# Redesigning a nanobody against the ATP synthase epsilon chain

The target was the ATP synthase epsilon chain from Planctomycetota: MAGLRCIVVTPERKVLEETADAVTVPLPDGELGIYPLHAPLIGRLGAGELRVRQGEKLRRFYVEGGFVEVLNDVVSVVTTRALTVRELAPDVLHQQLEQVIQTRAAGDEAIAERNAQAARLRAMLRIARRGE

The starting binder was this nanobody: QVQLVESGGGLVQAGGSLRLSCAASGFTASILVMGWYRQAPGKQRELVAAINSDGSTAYADFVKGRFTISRGNAKNTVYLQMNSLSVEDTAVYYCATLAEDLRTSDFDLYWGQGTQVTVSS

The predicted pose of the binder on its target:
């Protein structure tokens, strides 16, 4: 069942390299579904759920931005972090979110960083609830 | 084997500019994407800019039009022109490439050793 080749990497490791029937990637404001013979593209990866379908098998990952390239049926996802749904522990994420919310930040950049951290944790919680 | 060599880092005053260069060498890889990442102390490595083989580019939000990635006349060379630098841009900048090992058909991410950029106020 030839189709796409999906590669997911972080700076620390190669997370996945497998064939796929379809790949869904998060964009900054939506999702993009990728199937064989997709036109070439490069774009920014959003924070959200990456889905890789291979027959009856569906792999789900939280990815934390980066970029995506599609070329010649190769989907390359380069991201800061890739976590399986199982690695997204709701109790731990809730505790981390509470800590971030309680952090006092002064100045525009510190406030923006705290808010970005909170947004990432909220996105992880949404994905954890979907995938159980 | 693929080797990446960065150059062009250094100390610059806020508002200034630097141009980073990265040369990739090695014959056994098919290079799909080249890009620049940065890592400030205590932070995760983050994407700055990327360019694919057809010249299409992508940039992180924090770039805000200040940086430009480009390819050189040699296909395995990329540059990052960084303008309007601020203290927040201080980091080690890494060149990276996603390349296919032609012997194994595996794709891997290859990193350079990094070049320090320090922006003083």
């Amino acid at each position: 069942m030839a189709g796409l080749r999906c590669i997911v990497v972080t700076p620390e490791r190669k997370v996945l390299e497998e064939t796929a029937d379809a790949v869904t990637v998060p964009l900054p404001d939506g999702e993009l579904g990728i199937y064989p013979l997709h036109a070439p593209l490069i774009g920014r990866l959003g924070a959200g759920e990456l889905r890789v379908r291979q027959g009856e098998k569906l792999r789900r990952f939280y990815v934390e931005g980066g970029f995506v390239e599609v070329l010649n049926d190769v989907v390359s996802v380069v991201t800061t972090r890739a976590l399986t749904v199982r690695e997204l522990a709701p109790d731990v994420l809730h505790q981390q979110l509470e800590q971030v919310i309680q952090t006092r930040a002064a100045g525009d950049e510190a406030i923006a960083e705290r808010n970005a951290q909170a947004a990432r944790l909220r996105a992880m919680l949404r994905i954890a609830r979907r995938g159980e | 084997q693929v080797q990446l060599v960065e150059s062009g880092g250094g100390l610059v005053q806020a508002g200034g500019s630097l141009r980073l260069s990265c040369a990739a060498s090695g014959f056994t890889a098919s290079i799909l994407v080249m890009g620049w990442y940065r890592q400030a102390p205590g932070k995760q490595r983050e994407l700055v800019a990327a360019i694919n083989s057809d010249g299409s580019t992508a940039y992180a939000d924090f770039v805000k039009g200040r940086f430009t990635i480009s390819r050189g006349n040699a296909k395995n060379t990329v540059y990052l022109q960084m303008n309007s630098l601020s203290v927040e841009d201080t980091a080690v900048y890494y060149c990276a490439t996603l390349a296919e090992d032609l012997r194994t058909s595996d794709f891997d991410l290859y990193w350079g050793q990094g070049t320090q950029v320090t922006v003083s106020s």

The site lay mostly on the target's β-strands, where nonpolar residues such as I7, V9, I42 and F67 mixed with the charged R5, K14, E17, R44 and E69. The nanobody met it with all three variable loops (CDR1, CDR2 and CDR3) and part of its framework. Residues are numbered sequentially along each chain, without an antibody numbering scheme.

All structures and binding outcomes here were predicted by a model, and none was measured. In each round a script made one change to the working design, meaning the best design up to that point.

Round 1. F107Y added a hydroxyl to a CDR3 ring that rested against the target's R5, I7 and E17. The change left the binder's predicted hold about as it was. Tyrosine kept the packing on R5 and I7 and the backbone hydrogen bonds to target K14 and E17, so the hydroxyl apparently added little. F107 stayed.

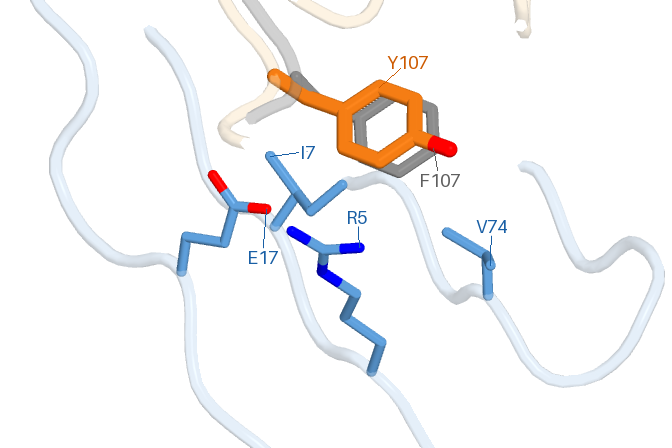
F107Y beside target R5, I7, E17 and V74, with the old side chain in gray, the new one in orange and target residues in blue. In every panel, a dashed line is a polar contact in that particular model; only those that persist from model to model count as bonds in the text.

Round 2. D54L replaced a CDR2 aspartate that had no consistent contact with the target. Predicted affinity came out higher, and D54L entered the working design. The leucine settled against target P40 and L71, nonpolar partners that probably suited it better than they did a charged group. The gain came even though binder W111 lost its hydrogen bond to the backbone of target P11.

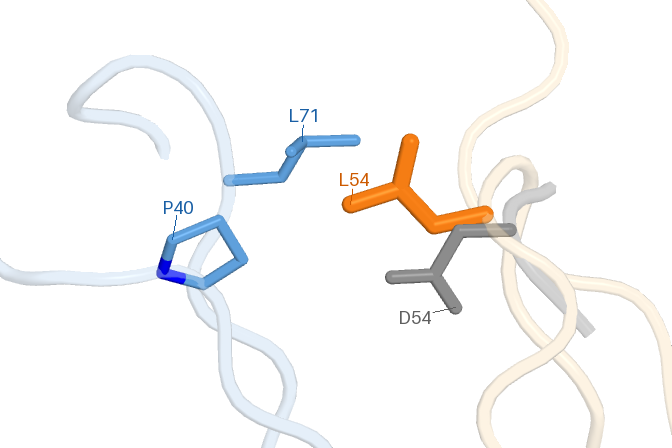
D54L with target P40 and L71.

Round 3. I51D put an acid in place of a CDR2 isoleucine that only grazed target I42. Binding dropped sharply, according to the model, and the change was discarded. Aspartate grazed I42 too, so the contacts did not explain the loss. This position usually faces a nanobody's core, where a charge may have unsettled the loop.

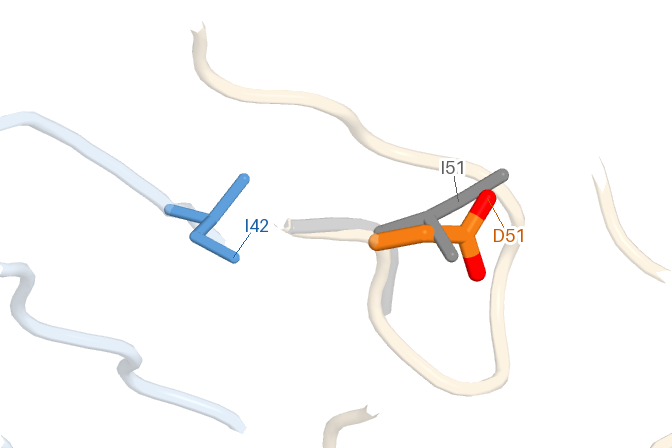
I51D with target I42.

Round 4. S56N enlarged a CDR2 serine that brushed target I42. The modelled hold was much the same, and serine stayed. Asparagine made equally faint contact, which suggested a position on the margin of the interface.

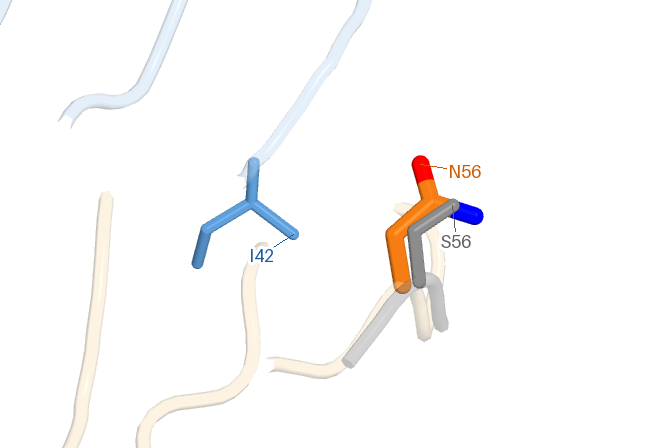
S56N with target I42.

Round 5. N52K put a long, positive side chain where a CDR2 asparagine had packed against target E69. Predicted affinity was far lower, so N52 was kept. Lysine beside glutamate might have formed a salt bridge, but the model could not place this binder with confidence. Crowding was one possible cause, though there were no reliable contacts to confirm it.

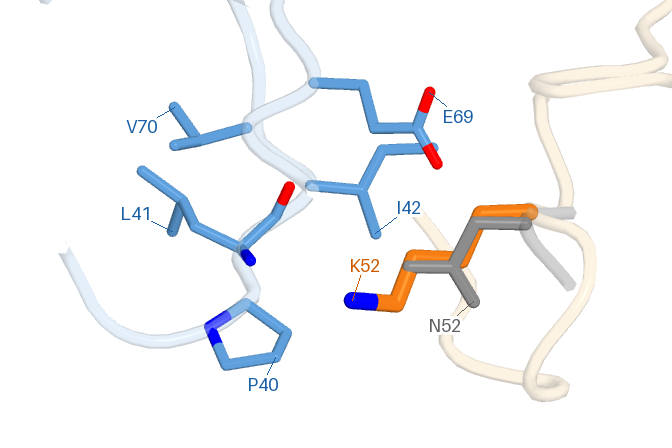
N52K with target P40, L41, I42, E69 and V70.

Round 6. A58S added a hydroxyl to a CDR2 alanine lying against target I42 and G43. Computed binding fell, and alanine stayed. Serine still met G43 but no longer packed on I42, probably because a polar group was a poor partner for that hydrocarbon side chain.

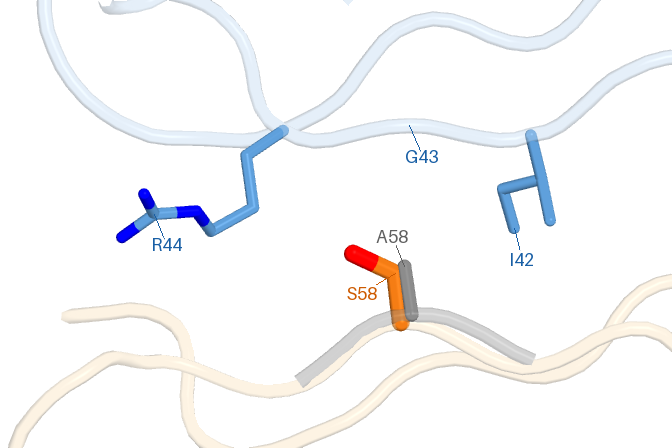
A58S with target I42, G43 and R44.

Round 7. D106N neutralized a CDR3 aspartate that formed a salt bridge with target K14 while sitting near the negatively charged target E17. This left the predicted grip about where it had been, and D106 remained. Asparagine packed against E17 and gave up the bridge. Removing an attraction and a repulsion together may have evened out.

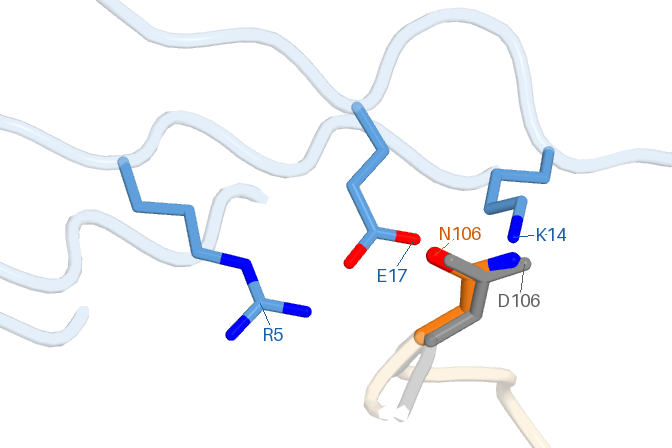
D106N with target R5, K14 and E17.

Round 8. Y59T removed a CDR2 ring that made only glancing contact with target R44. Modelled affinity seemed unmoved, and the change was not kept. The much smaller threonine touched R44 just as lightly, so the ring had probably been doing little at the interface.

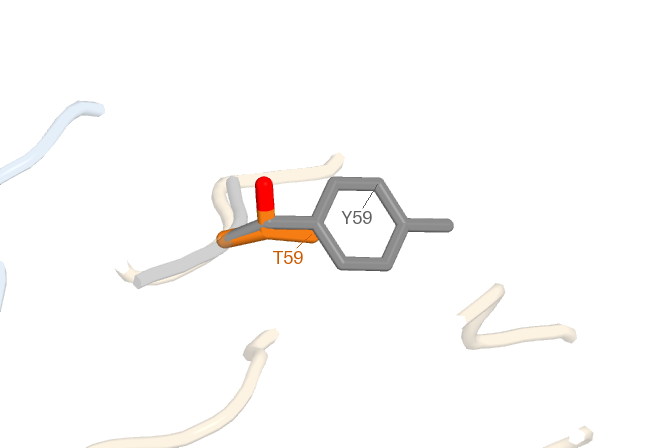
Y59T, with no target residue near enough to be drawn.

Round 9. N52F swapped the CDR2 asparagine resting on target E69 for an aromatic ring. Binding fell steeply in the model, and N52 stayed. As with lysine, no trustworthy arrangement of the complex emerged. The two replacements differed in chemistry but were both larger than asparagine, hinting that space here was limited.

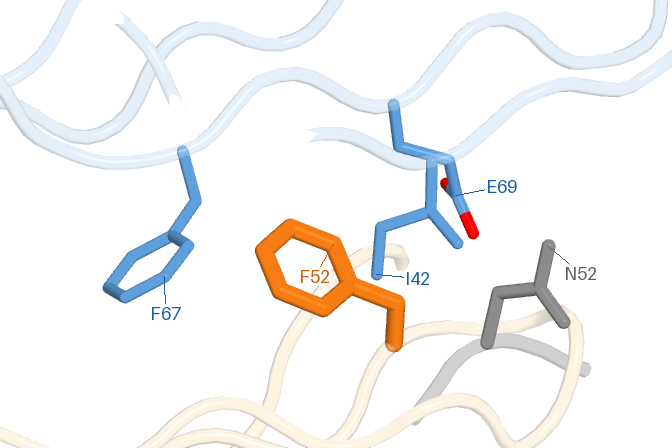
N52F with target I42, F67 and E69.

Round 10. Y59F took the hydroxyl off the CDR2 tyrosine that skimmed target R44. The predicted hold was essentially unchanged, and tyrosine was retained. Phenylalanine lightly touched target R44 and F67, and binder W111 regained its hydrogen bond to the backbone of target P11. Together with Y59T, this suggested that neither the hydroxyl nor the ring mattered much.

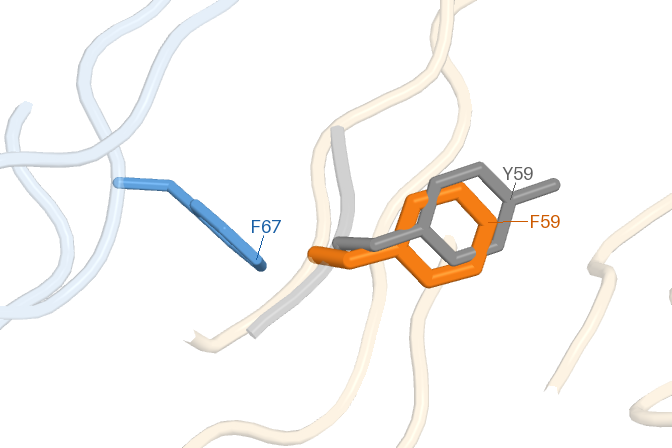
Y59F with target F67.

Round 11. V33E introduced a negative charge where a CDR1 valine leaned on target F67. Expected affinity came out lower, and valine stayed. Glutamate lost that packing and sat close to target E69, so a nonpolar contact had likely been traded for repulsion. Binder L32 gained contact with E69 and binder W111 recovered its hydrogen bond to target P11, but these did not make up the difference.

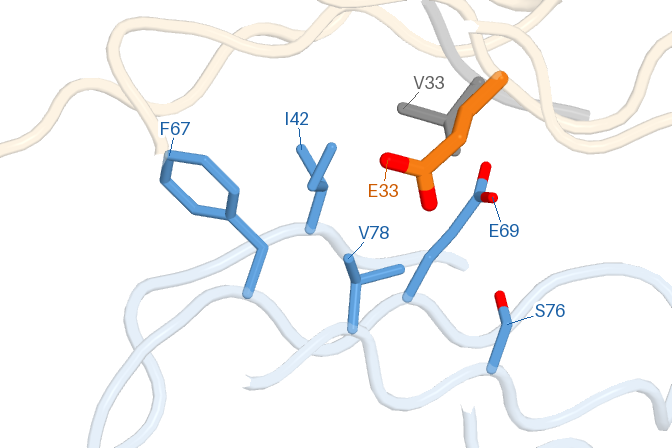
V33E with target I42, F67, E69, S76 and V78.

Round 12. F107L replaced the CDR3 ring lying on target R5 and I7 with a smaller, branched side chain. Binding rose, according to the model, and F107L joined D54L in the working design. Leucine kept the same packing partners and the backbone hydrogen bonds to target K14 and E17, while binder D108 lost its salt bridge to K14. The contacts did not account for the gain, though leucine may have fitted more comfortably than either phenylalanine or tyrosine.

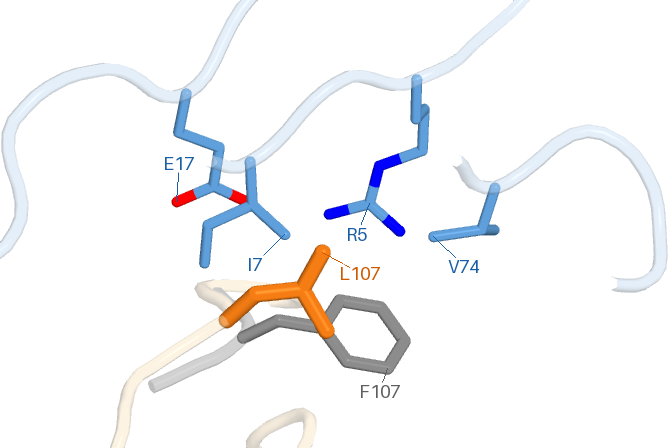
F107L with target R5, I7, E17 and V74.

Round 13. N52K came up again, now in a working design whose asparagine both packed on target E69 and formed a hydrogen bond with it. The change left the predicted hold far looser and was discarded. Once more the binder could not be placed reliably. The repeat supported the idea that a compact, polar side chain suited this spot.

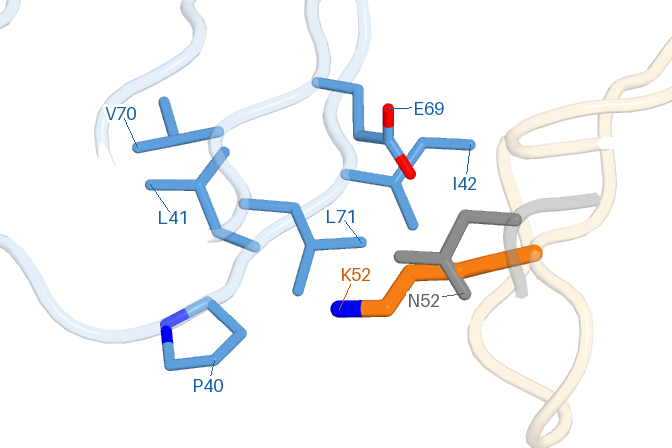
N52K with target P40, L41, I42, E69, V70 and L71.

Round 14. A58V added two methyl groups to the CDR2 alanine that sat on target I42 and G43. Computed affinity was higher, and A58V was carried forward with D54L and F107L. Valine kept both contacts and also reached target R44 and F67. Set beside the serine result, this suggested a partly unfilled space that favored nonpolar bulk.

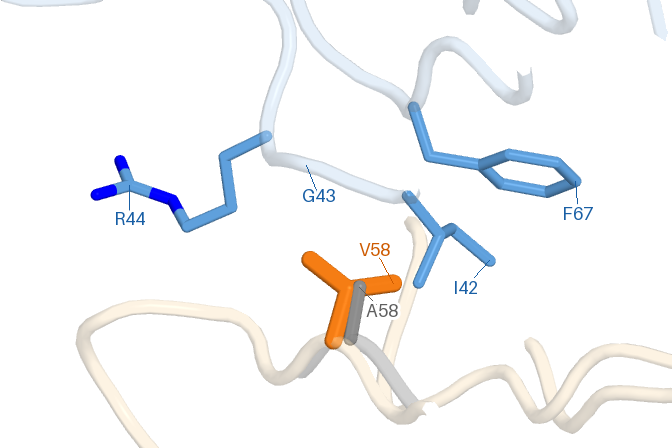
A58V with target I42, G43, R44 and F67.

Round 15. D108S removed the charge from a CDR3 aspartate that by then only brushed target I7, V9 and K14. Modelled binding held steady, and aspartate stayed. Serine remained in faint contact with I7 and K14. With the salt bridge already gone since round 12, there was presumably little to lose.

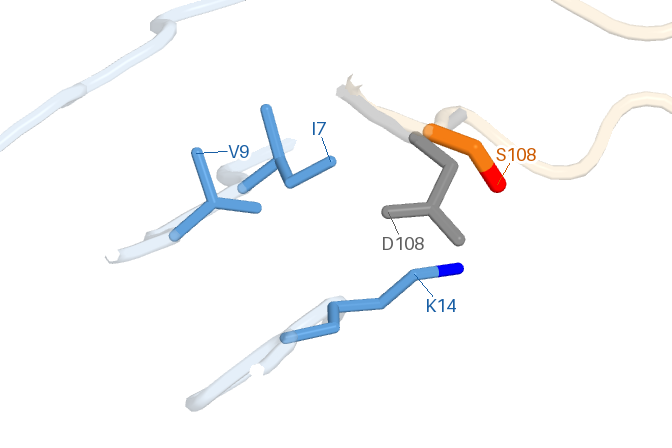
D108S with target I7, V9 and K14.

Round 16. S53Y put a large ring in place of a CDR2 serine that just reached target L71. The predicted hold was looser than the working design's, so serine was kept. Tyrosine packed on L71, but binder L54 lost its own contact there, and binder L107 stopped packing on target R5. The ring may have displaced a more useful neighbor and shifted the binder.

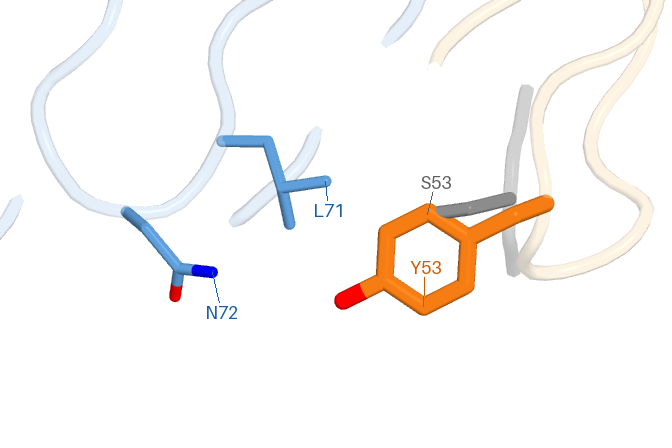
S53Y with target L71 and N72.

Round 17. S56G removed the side chain of the CDR2 serine that grazed target I42. Predicted affinity seemed to stay where it was, and the change was not adopted. Glycine still grazed I42, while binder N52 gained packing on that residue and binder Q44 lost its packing on target T80. As with asparagine, the side chain at 56 appeared to matter little.

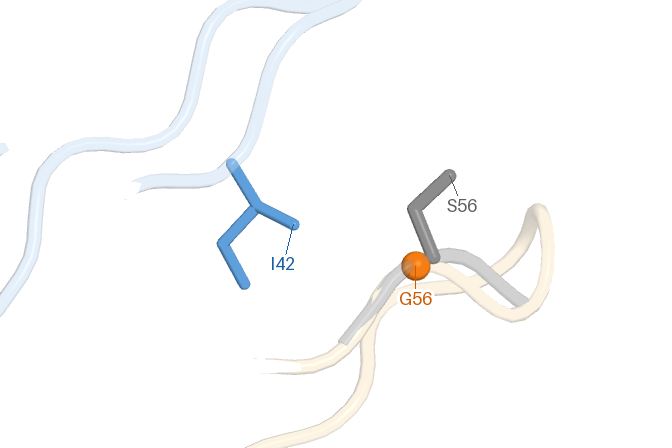
S56G with target I42.

The best design overall carried D54L, A58V and F107L, and was predicted to bind far better than the starting nanobody, with a confidently modelled interface. Its sequence was: QVQLVESGGGLVQAGGSLRLSCAASGFTASILVMGWYRQAPGKQRELVAAINSLGSTVYADFVKGRFTISRGNAKNTVYLQMNSLSVEDTAVYYCATLAEDLRTSDLDLYWGQGTQVTVSS

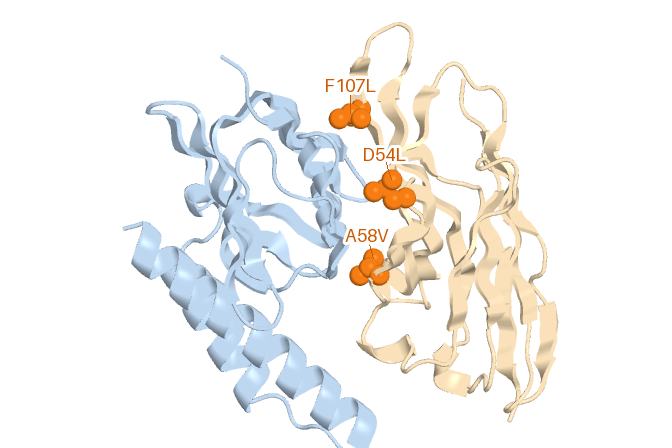
The whole final complex, with the target in pale blue, the binder in pale orange and the side chains that differ from the start as orange spheres.

Against this target, the predictions favored medium-sized nonpolar side chains at three binder positions. Leucine at 54 covered target P40 and L71, and valine at 58 filled the space by target I42, G43, R44 and F67. Leucine at 107 did better than an aromatic ring against target R5 and I7, while its backbone bonded to target K14 and E17. They also favored keeping a small nonpolar residue at binder 33, facing target F67, and asparagine at binder 52, where it formed a hydrogen bond with target E69.

Other parts of the final interface were never varied, so their importance could only be inferred from their contacts. Binder L47 and A50 helped cover target F67, binder L109 lay on target V9, binder R45 and W111 met target P11, and binder Q44 rested on target T80. Salt bridges joined binder D61 to target R44 and binder E100 to target R5, which also shared a backbone hydrogen bond with binder S105.

On the binder, the predictions weighed most heavily against larger side chains at 52 and an acid in place of I51. They also disfavored a negative charge at 33, a polar serine at 58 and a bulky ring at 53. Positions 56, 59, 106 and 108 tolerated the substitutions tried but gained nothing from them. Overall, the model favored a binder that covered the target's open nonpolar patches without crowding the contacts it already had.